Substitutions in a minibinder against the ubiquitin-like domain of rat SUMO3

The binder covered an exposed strand edge of rat small ubiquitin-related modifier 3 (SUMO3) and an adjoining surface of acidic loops. All structures and effects on binding described here came from computation rather than measurement.

Target sequence: DHINLKVAGQDGSVVQFKIKRHTPLSKLMKAYCERQGLSMRQIRFRFDGQPINETDTPAQLEMEDEDTIDVFQQQTGG

Starting binder sequence (81 residues): ETELERLLREAGIPSYTPERLNELIALFREEFKDFEGPVDENGRRFGYIPKSEYQLFKALKLRRRQLRRERRRERERRRHQ

Backbone model:
């Protein structure tokens, strides 16, 4: 029921989360931000190079165990 | 085209068979277990994965996912015929 997903920063660091396949990825993204002391507005999450929407689930994106979500700095607009 | 899609193409990954993709993905998955750190109270595992292997691993998985999506689209097209 659960899969392990890695959340990888640009520096090569990796944090792993366990999540059910039909749980919205926003839960993981919020947990990551809380752990890193960041807000959701400071960073973007991508899978397969594409932005992750708040309602996306691992099942909808066809994620497999040990897949990786990439974290990027939010591009500063001013 | 994303940077990952460009790496996928430039590394020659589109020419790999599904069997070769699965084989390589399994090898990288096993290798990355050696770089994983401990799990803390909140289930967060801290570790470091070498960047070049990590990008290649992601490109291989992207390609396998592309092929699976193509097969799914083909099945959907057959339903509409």
């Amino acid at each position: 029921d659960h899969i392990n997903l890695k959340v990888a920063g640009q520096d090569g660091s990796v944090v792993q989360f366990k999540i059910k396949r039909h749980t919205p990825l926003s839960k993981l993204m919020k947990a990551y931000c809380e752990r890193q002391g960041l807000s959701m507005r400071q960073i973007r999450f991508r899978f397969d190079g594409q932005p992750i929407n708040e309602t996306d689930t691992p099942a909808q994106l066809e994620m497999e165990d040990e897949d990786t979500i990439d974290v990027f700095q939010q591009q500063t607009g001013g | 085209e994303t940077e990952l899609e460009r790496l996928l193409r430039e590394a020659g990954i589109p020419s790999y068979t599904p069997e070769r993709l699965n084989e390589l993905i399994a090898l990288f998955r096993e290798e990355f277990k050696d770089f994983e750190g401990p799990v803390d109270e909140n289930g967060r595992r801290f570790g470091y994965i070498p960047k070049s292997e990590y990008q290649l691993f992601k490109a291989l998985k992207l390609r396998r996912r592309q092929l699976r999506r193509e097969r799914r689209r083909e099945r959907e097209r057959r339903r509409h015929q």

The binder's short strand and following loop paired with target residues G12 to Q16, while its arginine- and lysine-rich third helix faced target D48 and the stretch from E62 to D70. This design was the first baseline, and each later design was made from, and compared with, the best so far.

With F46L and R64F introduced, the predicted affinity of the binder for the target fell sharply, and no reliable complex was obtained. F46, on the binder's strand, had rested against target V15, and R64, on the third helix, had formed a salt bridge with target E64. A smaller hydrophobic group and the loss of a charge could each have contributed.

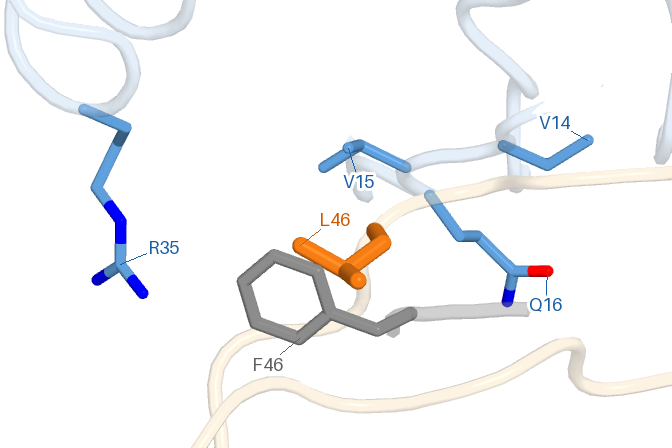
F46L overlaid on the baseline pose near target V14, V15, Q16 and R35, with the old side chain gray, the new one orange and target residues blue. In every panel, a dashed line is a polar contact in that particular model; the text counts only contacts that most of the models share.

Relative to the baseline, N42Q and I49L kept predicted affinity about level. Binder loop position 42 made no lasting contact with either side chain. Leucine at 49 packed against target K6 and V14 as isoleucine had, although the backbone hydrogen bond to target G12 was absent. Similar hydrophobic bulk apparently sufficed.

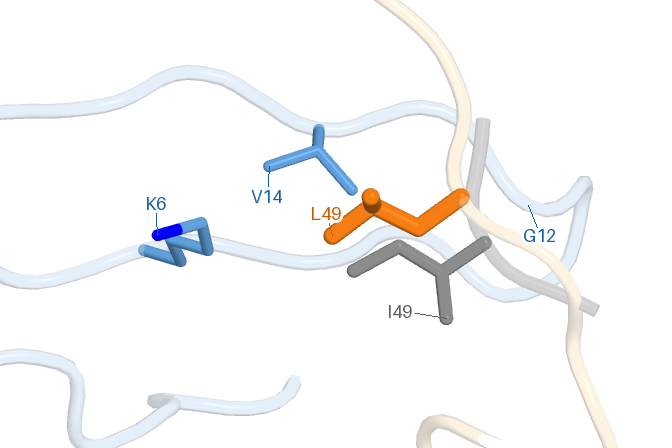
I49L beside target K6, G12 and V14.

Introducing R44F and K58H was predicted to lower binding greatly, leaving no dependable pose. Binder R44 had lain against target V15 and hydrogen-bonded to the backbone of target R35, which a phenylalanine side chain cannot do. Binder K58 had packed on target T68 and paired with D70, a role poorly suited to the shorter, mostly neutral histidine.

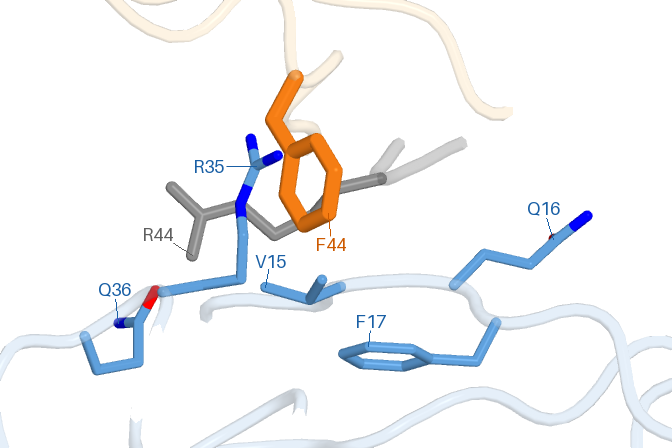
R44F overlaid on the baseline pose near target V15, Q16, F17, R35 and Q36.

With F46Y, I49T and K61R in place, computed affinity dropped steeply and the binder could not be placed with confidence. The first two made side chains that had packed on target V15, K6 and V14 more polar. Binder K61 had bonded to the backbone of target D65 and the carboxylate of D67, and arginine preserved its charge but not its shape. The individual effects could not be separated.

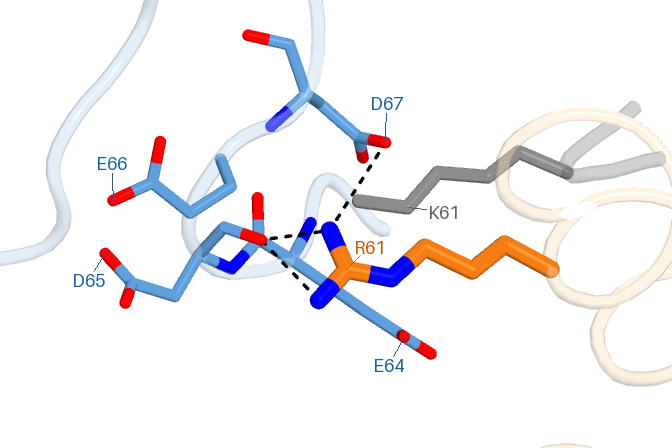
K61R beside target E64, D65, E66 and D67.

Against the same baseline, R72K left predicted affinity essentially unchanged. Lysine retained the salt bridge to target E62, suggesting that either long, positive side chain could serve this far along the third helix.

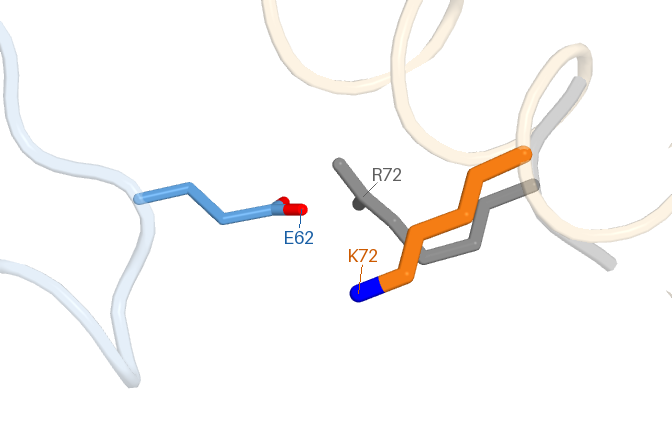
R72K beside target E62.

Introducing R29H, Y48N and R72K probably lowered predicted binding. H29, on the binder's second helix, still touched target E66, and K72 still paired with target E62. Asparagine at binder position 48, however, lost the tyrosine's contact with target G12. The neighbouring G47 also lost its backbone bond to target V14, and I49 its packing on target K6 and V14. Since R72K alone had been tolerated, a loosening of this loop by Y48N was a plausible explanation, though R29H could not be excluded.

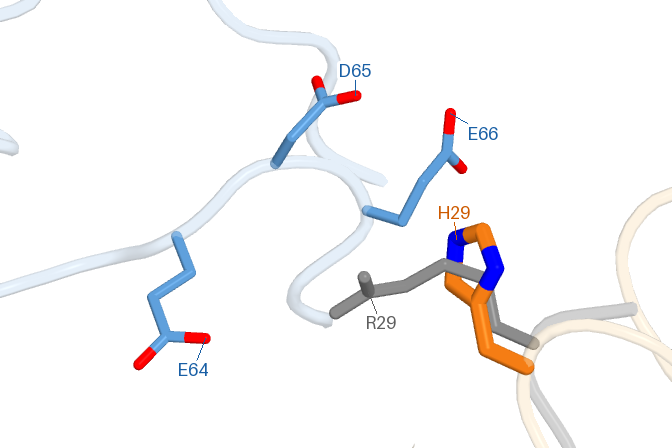
R29H beside target E64, D65 and E66.

With R65M alone, predicted affinity fell markedly and no credible complex remained. Binder R65 had packed against target F47 and E62 while forming salt bridges with target D48 and D67. Methionine offered a long, flexible chain without a charge, so the result suggested that packing was insufficient between these carboxylates.

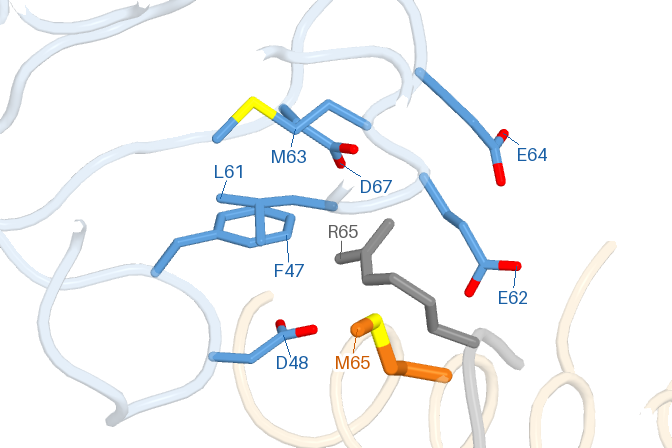
R65M overlaid on the baseline pose near target F47, D48, L61 to E64 and D67.

Compared with the baseline, F46L, K61L and R65N greatly reduced modelled affinity, again without a reliable pose. The design removed the aromatic ring from beside target V15 and neutralized the binder side chains that had paired with target D67. This agreed with a need for positive charge at 65, although the accompanying substitutions prevented a separate test.

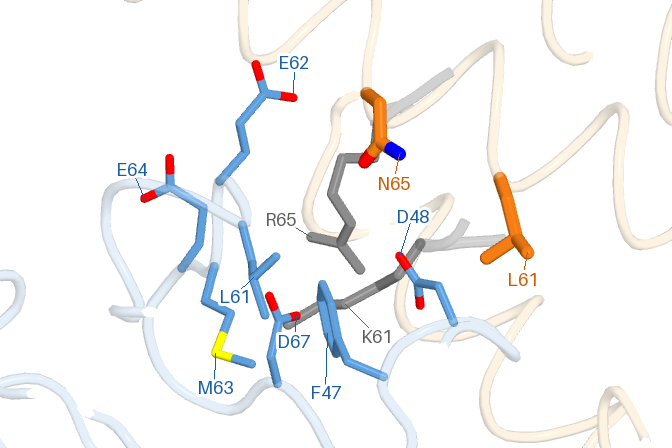
R65N and K61L near target F47, D48, L61 to E64 and D67.

Introducing E5M and L62E was expected to weaken binding severely, and the placement of the binder became uncertain. E5, on the first helix, had made no persistent contact, whereas binder L62 had packed against target D48. A glutamate there would have brought like charges together, making repulsion the likelier cause.

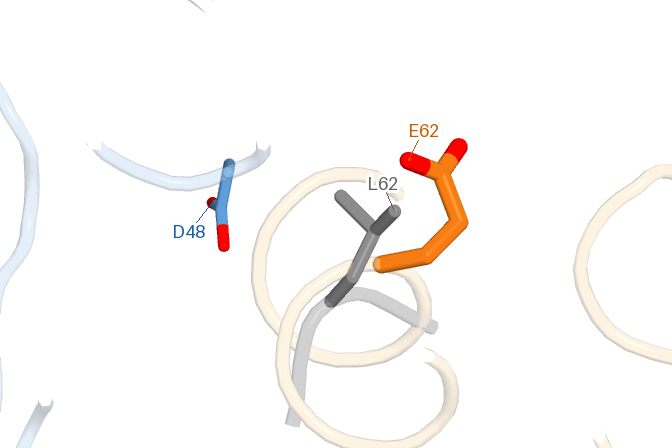
L62E overlaid on the baseline pose beside target D48.

With E36D, R45W and F46D introduced, computed affinity fell far below the baseline, with no convincing bound arrangement. Binder loop residue E36 had lacked a steady partner, but R45 had paired through its backbone with target Q16, and F46 had covered target V15. Aspartate is poorly suited both to strands and to hydrophobic packing, so it may have disturbed the pairing, as may the bulky tryptophan.

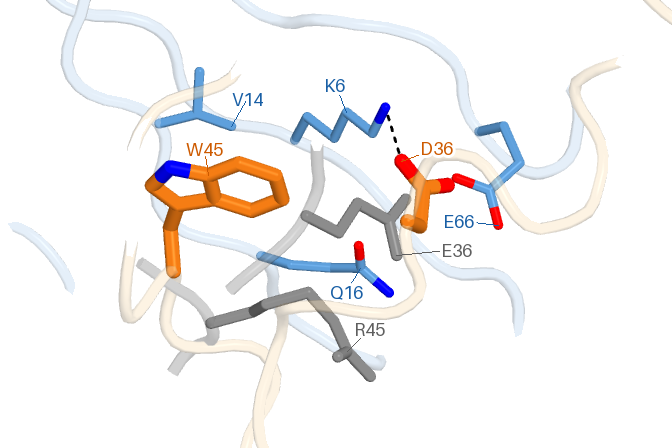
R45W and E36D near target K6, V14, Q16 and E66.

Relative to the baseline, N42R, R44D and K58T lowered predicted affinity substantially and gave no trustworthy pose. Binder N42 had been free of lasting contacts. Aspartate at 44 lacked the arginine's reach to the backbone of target R35, and threonine at 58 could not form the salt bridge to target D70. As in the earlier design that altered both positions, their contributions remained entangled.

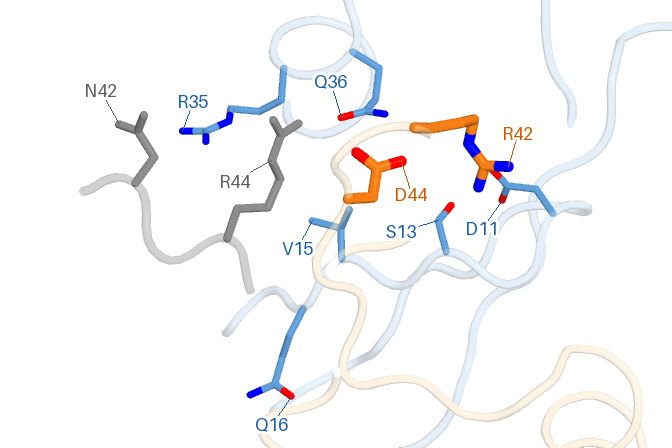
R44D and N42R overlaid on the baseline pose near target D11, S13, V15, Q16, R35 and Q36.

Introducing G47L, E53Q and F57Y was predicted to raise binding, and this design became the baseline. Binder G47 had made a backbone hydrogen bond with target V14, whereas leucine packed against that valine. On the third helix, F57 had only grazed target E66, but the tyrosine hydroxyl bonded to its backbone. Position 53 had no steady contact before or after. The pose also shifted: binder N42 bonded through its backbone to target Q36 and R44 reached target D11 and S13, while Y48 and I49 lost their packing on target G12, K6 and V14. The new packing and hydrogen bonds plausibly outweighed these losses, but no single substitution could be credited.

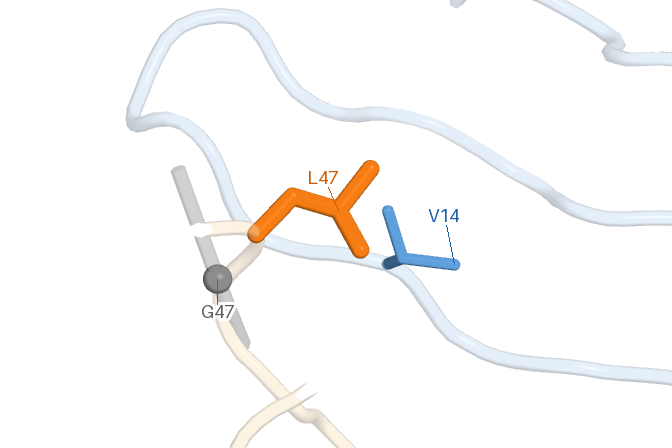
G47L beside target V14, with the previous binder overlaid on the new pose.

With Y57A, L62I and R64E added, predicted affinity fell sharply and no well-defined complex was found. Alanine could not hydrogen-bond through its side chain to target E66, isoleucine altered the shape that had rested on target D48, and glutamate set a negative charge opposite target E64. Any of these third-helix changes might have been costly.

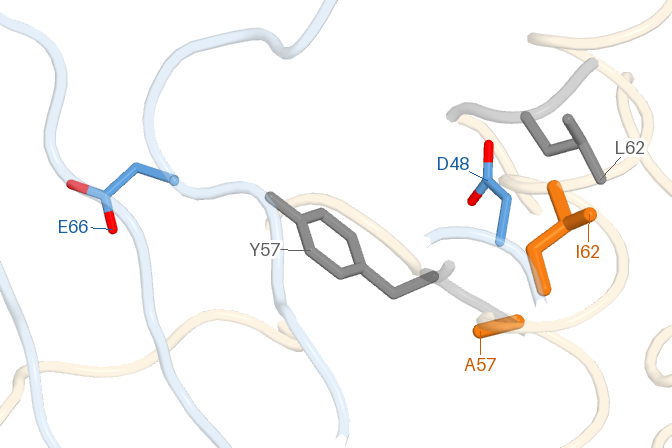
L62I and Y57A near target D48 and E66.

Against the new baseline, R29Q raised predicted affinity and was carried forward. In the shifted pose, binder R29 had formed a salt bridge with target D65 and packed on E66, and glutamine kept only the packing. The contacts did not explain the gain, but the salt bridge was evidently dispensable.

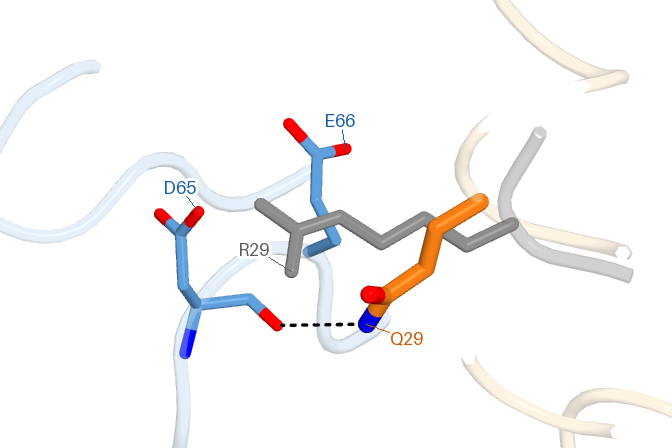
R29Q beside target D65 and E66.

Introducing E31D and F32I was predicted to strengthen binding, and both were retained. On the binder's second helix, position 31 remained without a steady contact and position 32 still only brushed target K6, while binder F46 ceased to pack on target S13. No new contact accounted for the improvement, which may have arisen within the binder's own fold.

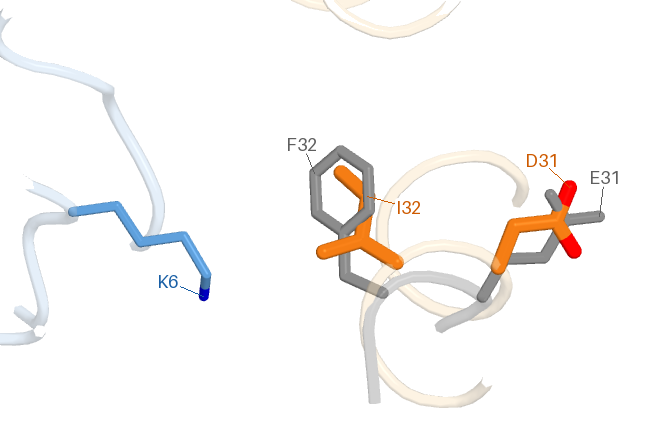
F32I and E31D near target K6.

With R69P introduced, modelled affinity fell, and the baseline was kept. Binder R69 lost its salt bridge to target E62, as did the unaltered R72, consistent with proline distorting the third helix as well as removing a charge. On the binder's strand, R44 exchanged packing on target S13 for a salt bridge with target D11, and F46 regained target S13, apparently without compensating.

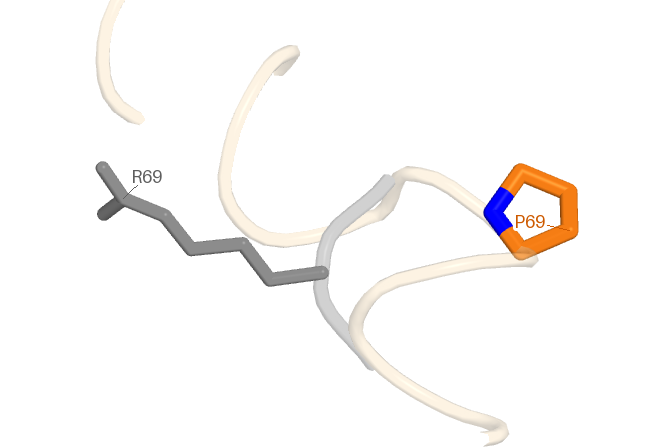
R69P, with the previous binder overlaid on the new pose and no target residue near enough to be drawn.

The best design carried R29Q, E31D, F32I, G47L, E53Q and F57Y. It had a confidently modelled interface and was predicted to bind far better than the starting design.

Final binder sequence: ETELERLLREAGIPSYTPERLNELIALFQEDIKDFEGPVDENGRRFLYIPKSQYQLYKALKLRRRQLRRERRRERERRRHQ

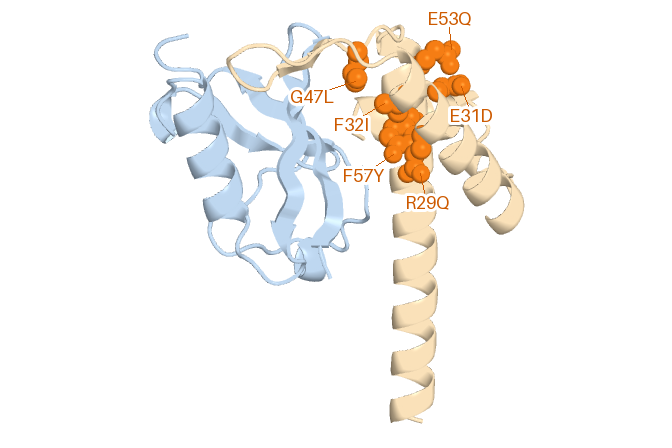
The final complex, with the target pale blue, the binder pale orange and the side chains that differ from the start shown as orange spheres.

At the target's strand edge, the predictions favored backbone pairing supported by side-chain packing. In the final design the pairing had slipped by two residues, with binder R45 bonded to target V14 and L47 to target G12. Leucine at 47 also packed on target V14, F46 lay over target G12, and the long, polar R44 spanned target S13, V15 and Q36. Every design replacing R44 or F46 fared much worse, though always alongside other substitutions.

On the acidic surface, the predictions favored an unbroken helix bearing long, positive side chains. The clearest case was binder R65, between target D48 and D67. It was supported by K58 against target D70, K61 against D67, R64 and R68 against E64, and R69 and either arginine or lysine at 72 against E62. Binder tyrosines at 54 and 57 supplied hydrogen bonds to target T68 and the E66 backbone, and leucine at 62 packed on target D48. The predictions argued against neutralizing binder position 65, placing proline at 69 and, less directly, putting acidic residues at 62 or 64. Positive charge was not favored everywhere, since glutamine outperformed arginine at binder position 29.